# Reshaping a minibinder against an Lcl C-terminal domain-containing protein

A tyrosine on a target loop, with its broad ring and polar tip, was the landmark of this binding site. The target was an Lcl C-terminal domain-containing protein, and the binder was a 90-residue minibinder that faced it with helices 3 and 4.

Target sequence: MQNENDNSQPQEGTSAEQPTARFIISEDGAEVTDNTTGLIWRRCPEGMTASIHGCIGVPGLYNLEEALQQAAKVARSTGKPWRLPKVDELQSIVDPTRRDPSIDTDIFPGTPGAPFFTSSPDGALIWYVSFYIGKVFSEYSAIPNHVRLVRSS

Starting binder sequence: MTFKEQVEELLESAKEGYKESTYEDLAEVLEQFEQILKDNEDDDSEDVSLLSDFFNYSKSLFDTLAEGNREVVEAILKRIINTLEYVLDN

Predicted starting complex, target first:
Amino acid sequence: MQNENDNSQPQEGTSAEQPTARFIISEDGAEVTDNTTGLIWRRCPEGMTASIHGCIGVPGLYNLEEALQQAAKVARSTGKPWRLPKVDELQSIVDPTRRDPSIDTDIFPGTPGAPFFTSSPDGALIWYVSFYIGKVFSEYSAIPNHVRLVRSS
Amino acid sequence: MTFKEQVEELLESAKEGYKESTYEDLAEVLEQFEQILKDNEDDDSEDVSLLSDFFNYSKSLFDTLAEGNREVVEAILKRIINTLEYVLDN
Repeated sequence: MQNENDNSQPQEGTSAEQPTARFIISEDGAEVTDNTTGLIWRRCPEGMTASIHGCIGVPGLYNLEEALQQAAKVARSTGKPWRLPKVDELQSIVDPTRRDPSIDTDIFPGTPGAPFFTSSPDGALIWYVSFYIGKVFSEYSAIPNHVRLVRSS
Repeated sequence: MTFKEQVEELLESAKEGYKESTYEDLAEVLEQFEQILKDNEDDDSEDVSLLSDFFNYSKSLFDTLAEGNREVVEAILKRIINTLEYVLDN
């Protein structure tokens, strides 16, 4: 009937003692909300299939044109504004306490320790993040890389 | 020769190969890299493990993309240099 806030549960401070975790995995396991940045990530690298149990399959390798086409395809099929991340956005999910891969694999399973594209140019080059070591480098887009898509909330 | 000293020599070889970035330059660097990993295959350190995975990925790119494509060769050598420098500095 009436359980207003002033009659809160006898367990003291339960709501106040459970701060929001940085990463929230969606109920279907497909998306990760990063409460620190307000960004929402596709949980699995492109080419894999998300489930509540993680990521299935093999992460795809894309040249830059294919990476952009994949982002557009996913955006159309989901109705959400998925895109390649900017370099600072992709850096934000690097875990510098880990290597090969330099990322929390409980949150982002199936992530290879390997380069991932960003949308950020460095002159004629493009920035990528190497998840072997969690560092950014730039190179010509001559070599296919992996892709993780992001959107703003 | 210690593993780190072997990696230092490999880094020097990769930098020298990077100057011309021919297919053969990269092939020679990868042969040296593979031999160092074979010589240290019983070492379970994180550095050996990381470089083993990195070698396998680099070799796969070499085998599939590098022939006739100097830009790919140059990029693989640069990635090798960057990764070896990280390992030596950390």

That tyrosine, target Y132, initially lay against F54 and Y57 of binder helix 3. The same helix reached the target's charged R99 and D100 at one end and its nonpolar I143 and P144 at the other. Helix 4 met both loop residues and the target's strand residues K135, F137 and E139.

All structures and outcomes here were computed rather than measured, with each mutation judged by comparing predicted interfaces. Each round changed the best design so far, and a mutation was carried forward only if it improved on that design.

## Helix 3 beside target R99 and Y132

In round 1, L50Y underperformed the starting design in silico by a wide margin. Binder L50 had rested against target R99, whose long side chain offers a hydrocarbon stem below its charge. With tyrosine there, the model could not place the binder reliably, perhaps because the larger, rigid ring did not fit.

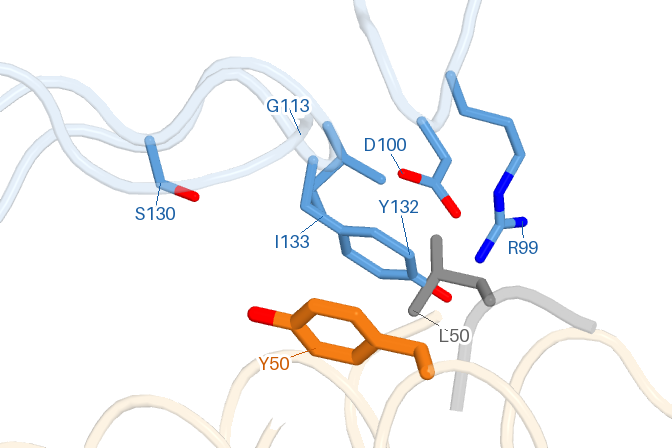
L50Y near target R99, D100 and Y132, with the old side chain gray, the new one orange and target residues blue. Only one of the repeated predictions is pictured each time, with dashes for its possible hydrogen bonds; the description keeps to bonds found in a majority of the models.

Round 2 tried F54Q, which the model found far less likely to bind. Binder F54 had leaned on target Y132, and the variant had no dependable binding position. Glutamine is smaller and polar, so it was probably a poor replacement for an aromatic surface against the tyrosine.

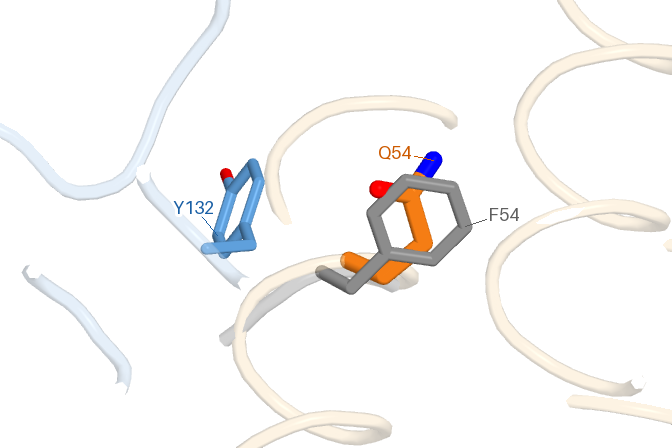
F54Q beside target Y132, with the variant laid onto the earlier design's pose.

## Helix 4 beside target E139

R79M, in round 3, underperformed heavily in silico. Binder R79 had lain against target P115 and I143, formed a salt bridge with E139 and hydrogen-bonded to N145. The variant adopted a different pose, in which M79 only grazed target G110. Methionine offers length without charge or hydrogen-bond donors, which suggested that arginine's polar end had helped set the binder's orientation.

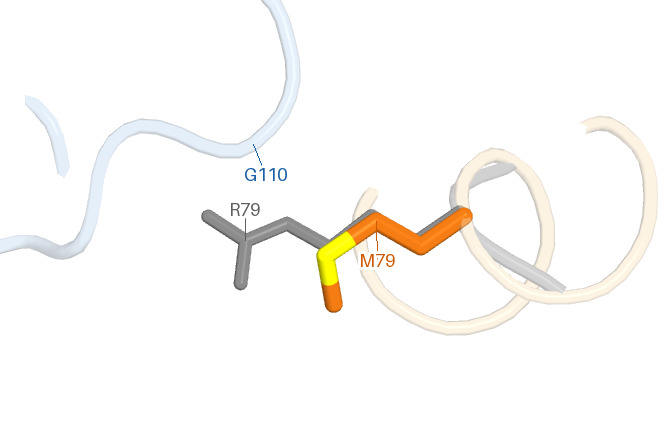
R79M near target G110, with the old binder laid onto the new pose.

## Helix 3 from target A114 to R99

Round 4 introduced Y57F, which outperformed the starting design in silico and became part of the best design so far. Binder Y57 had contacted target A114, P115 and Y132, whereas F57 settled against target L61 and A114. Elsewhere, binder L50 gained contact with target Y132, and binder D53 gained a backbone hydrogen bond with it. Removing the hydroxyl may have let the ring sit more comfortably among nonpolar neighbours, adjusting the fit along the helix.

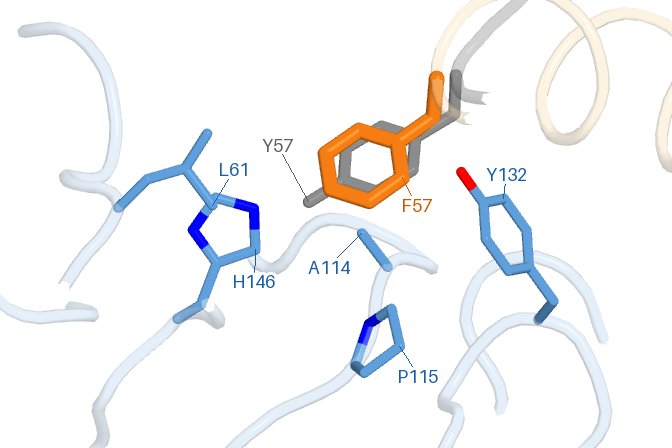
Y57F among target L61, A114, P115, Y132 and H146.

With L50A in round 5, binding became far less likely by the model. Binder L50 now touched target R99, D100 and Y132, and trimming it to a methyl group left no reliable placement. Together with the tyrosine result, this suggested a space suited to a medium-sized hydrophobic side chain.

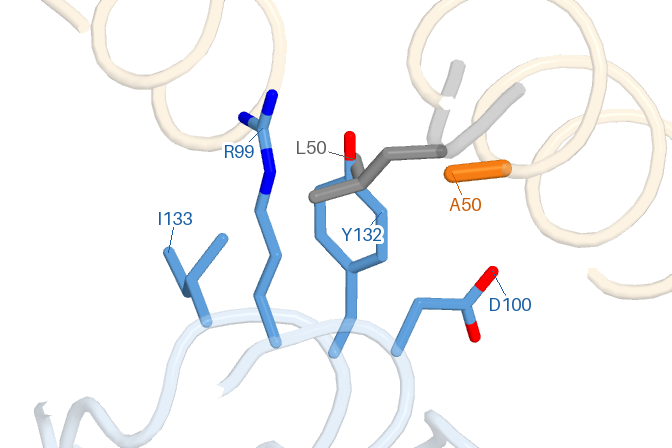
L50A near target R99, D100, Y132 and I133.

Round 6, F57L, underperformed sharply in silico. Where binder F57 had pressed against target L61 and A114, leucine only brushed A114 and P115, and the backbone hydrogen bond between binder D53 and target Y132 disappeared. Being nonpolar was apparently not enough. Of the three residues seen here, phenylalanine alone offered a ring's reach without a polar tip.

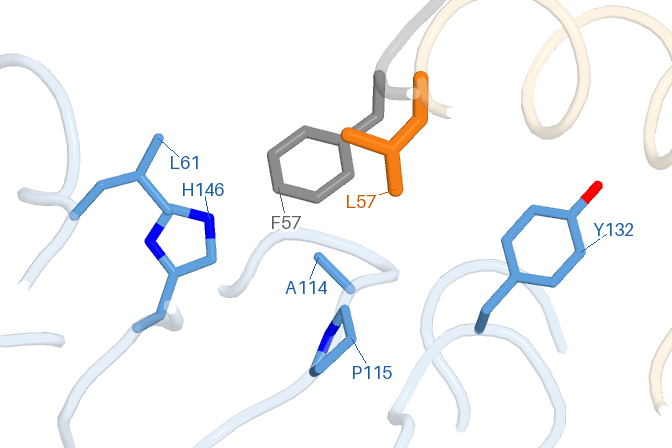
F57L among target L61, A114, P115 and Y132.

## Helix 4 beside target I133 and K135

The model rated Y86H, in round 7, less likely to bind. Binder Y86 had spanned target R99, I133 and K135, but histidine kept only I133. Binder L61 and R79 also lost contact with target I143, although binder F57 picked up target P115. The smaller, more polar ring probably could not cover the stems of the target's arginine and lysine.

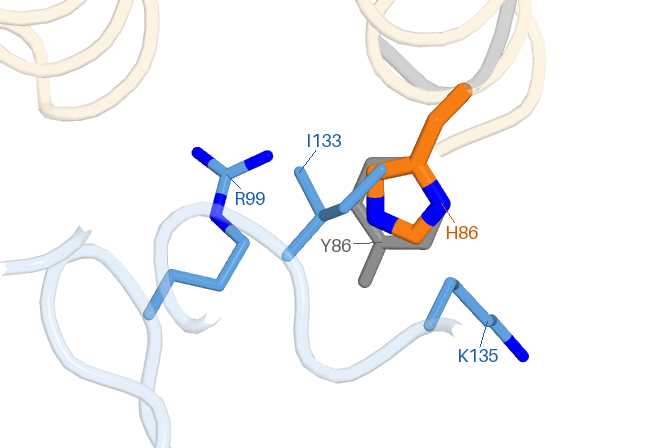
Y86H beside target R99, I133 and K135.

Y86Q followed in round 8 and underperformed greatly in silico. Glutamine touched target Y132, I133 and K135, but no longer R99, and the pose shifted. Binder D47 gained a hydrogen bond to target Y132, while binder L61 and R79 met target P144 and F137, respectively. Binder L50 left target R99 and D100, and binder D53 moved away from the like charge of D100. The new contacts did not compensate, so the tyrosine ring may have helped hold a more favorable overall arrangement.

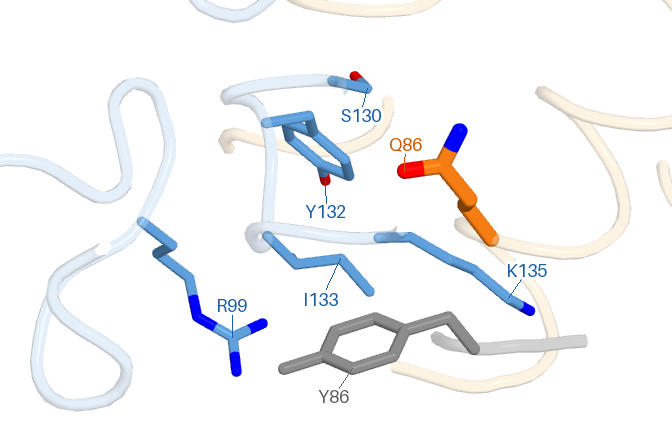
Y86Q near target R99, Y132, I133 and K135.

## Helix 3 beside target D100

In round 9, D53G made the design much less likely to bind, by the model. Binder D53 had sat against target D100, a potentially repulsive pairing of negative charges, while making its backbone hydrogen bond with target Y132. Glycine removed the charge, yet no trustworthy pose emerged. Lost packing and glycine's tendency to loosen helices may have outweighed any electrostatic relief.

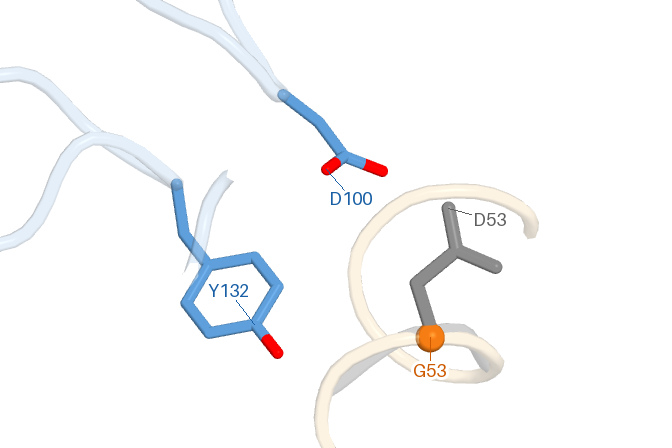
D53G beside target D100 and Y132, with the variant laid onto the earlier design's pose.

## Helix 4 along target I143 and I133

Round 10 tested I76V, which underperformed by a large margin in silico. Binder I76 had only skimmed target I143, and valine, one carbon smaller, made no consistent target contact. So small a contact change did not explain the size of the drop, though isoleucine may have supported the binder's own fold.

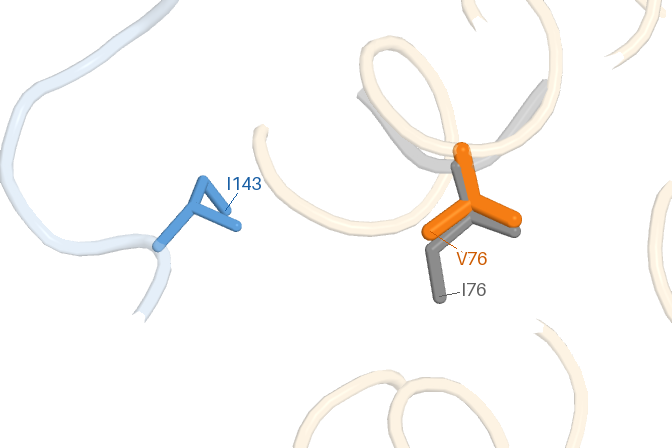
I76V near target I143.

By the model, the A75R variant of round 11 was far less likely to bind. Binder A75 had tucked its methyl group against target I143, and with arginine the binder's position became uncertain. A long, charged side chain plausibly crowded a place where the helix ran close to the target.

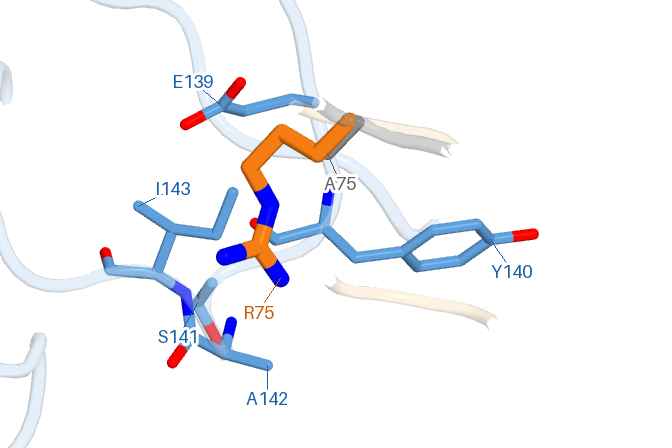
A75R near target E139, Y140, A142 and I143, with the variant laid onto the earlier design's pose.

T83A, in round 12, underperformed severely in silico. Binder T83 had made only glancing contact with target I133, yet the alanine variant could not be placed with confidence. The contacts offered little explanation.

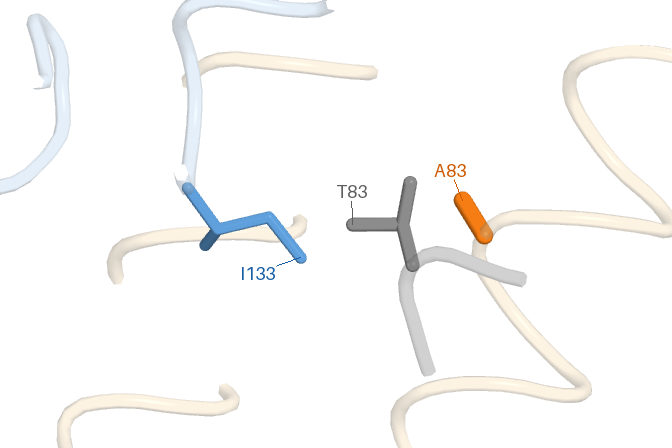
T83A near target I133.

## Helix 3 at target R99

Round 13 brought D47Y, and the model judged binding much less likely. Binder D47 had formed a salt bridge with target R99, and the variant yielded no convincing complex. Tyrosine can lie against arginine but lacks aspartate's negative charge, so the charge pairing probably mattered here.

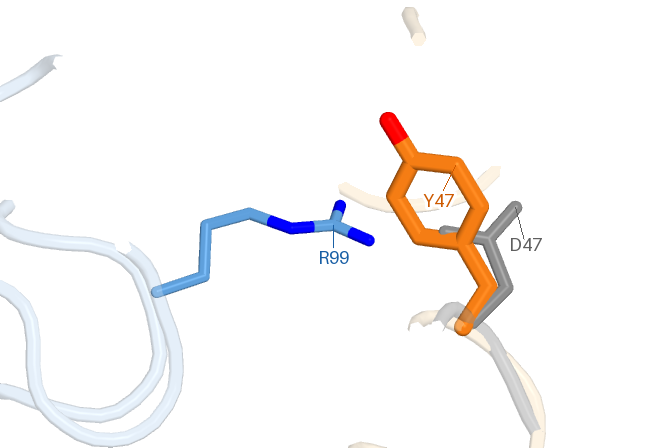
D47Y beside target R99, with the variant laid onto the earlier design's pose.

## Helix 4 at target I143

In round 14, A75G outperformed the best design so far in silico and was carried forward alongside Y57F. Binder A75 had rested on target I143, which glycine only grazed. Binder L61, V72 and R79 also lost their packing against I143, and binder L61 moved onto target P144.

Fewer contacts at I143 did not obviously explain an improvement. One reading, consistent with the arginine result, was that even a methyl group hindered the binder's approach, and that removing it was worth glycine's usual cost to a helix.

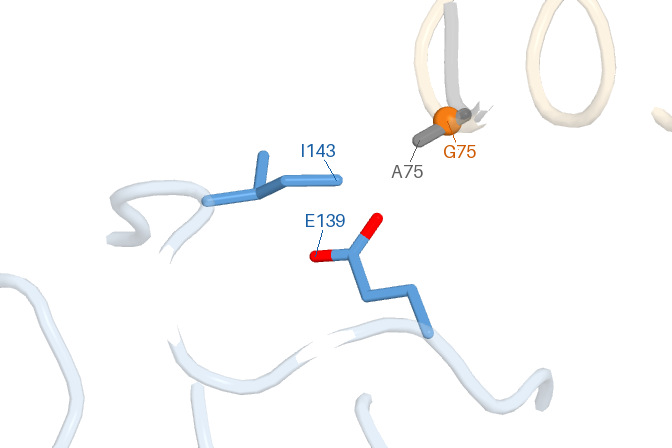
A75G near target E139 and I143.

## Helix 3 against target R99, D100 and Y132

Round 15 repeated L50Y, now with F57 and G75 in place, and it underperformed drastically in silico. Binder L50 had nestled against target R99, D100 and Y132, while tyrosine again left the pose unresolved. The changes elsewhere had apparently made no room for a ring.

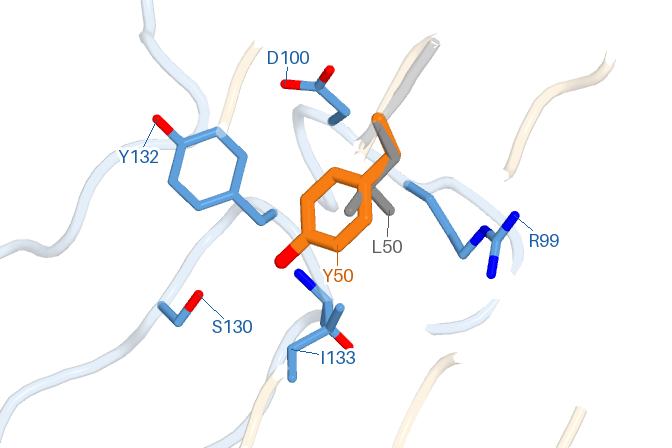
L50Y near target R99, D100 and Y132, with the variant laid onto the earlier design's pose.

## The C-terminal stretch of helix 4

D89M, in round 16, left the design less likely to bind according to the model. Neither aspartate nor methionine at this binder position touched the target consistently, so direct contacts did not account for the result. A negative charge near a helix's C-terminus can stabilize it, which was one possible reason.

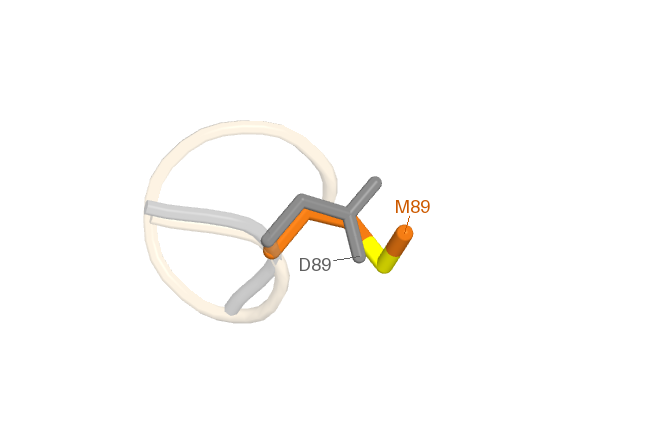
D89M on the binder, with no target residue close enough to be drawn.

In round 17, E85I underperformed by a wide margin in silico. Binder E85 had no persistent target partner, yet the variant lacked a reliable pose. Contacts again gave no answer, though replacing a helix-friendly glutamate with a branched hydrophobic residue may have disturbed the binder itself.

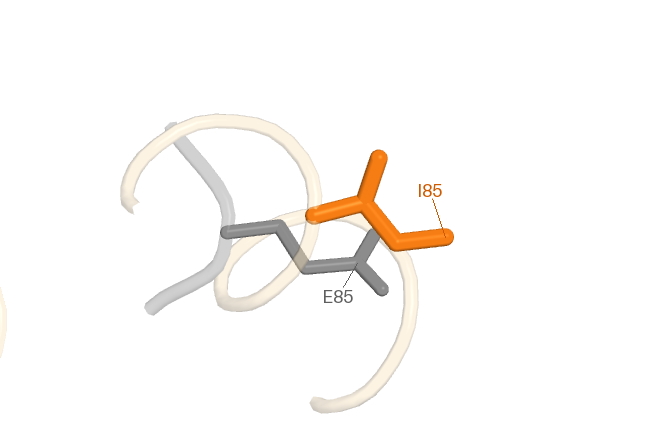
E85I on the binder, with no target residue near enough to be shown.

## The whole interface

The best design overall carried Y57F and A75G. It outperformed the starting design in silico, and its interface was predicted with confidence.

Final binder sequence: MTFKEQVEELLESAKEGYKESTYEDLAEVLEQFEQILKDNEDDDSEDVSLLSDFFNFSKSLFDTLAEGNREVVEGILKRIINTLEYVLDN

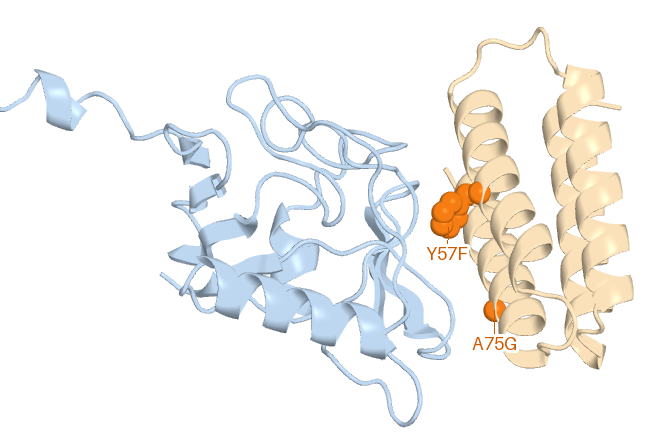
The final complex, with the target pale blue, the binder pale orange and the changes Y57F and A75G as orange spheres.

On binder helix 3, the predictions favored an acidic residue at 47 to pair with target R99, a medium-sized leucine at 50 against target R99, D100 and Y132, and an aromatic ring at 54 against Y132. Position 57 did best with phenylalanine, which reached target L61 and A114. Aspartate was preferred to glycine at 53 despite the neighbouring negative charge.

On binder helix 4, they favored minimal bulk at 75 beside target I143, arginine at 79 for target E139 and N145, and tyrosine at 86 across target R99, I133 and K135. Binder L61 and L65 against target P144, binder E71 against target Y140 and binder N82 against target F137 completed the interface, but were never varied.

The predictions argued against enlarging binder positions 50 or 75, shrinking 50, replacing the aromatic side chains at 54, 57 and 86 with smaller ones, or removing either salt bridge. They also favored keeping binder I76, T83, E85 and D89, where little or no contact with the target did not mean that a residue could be changed freely.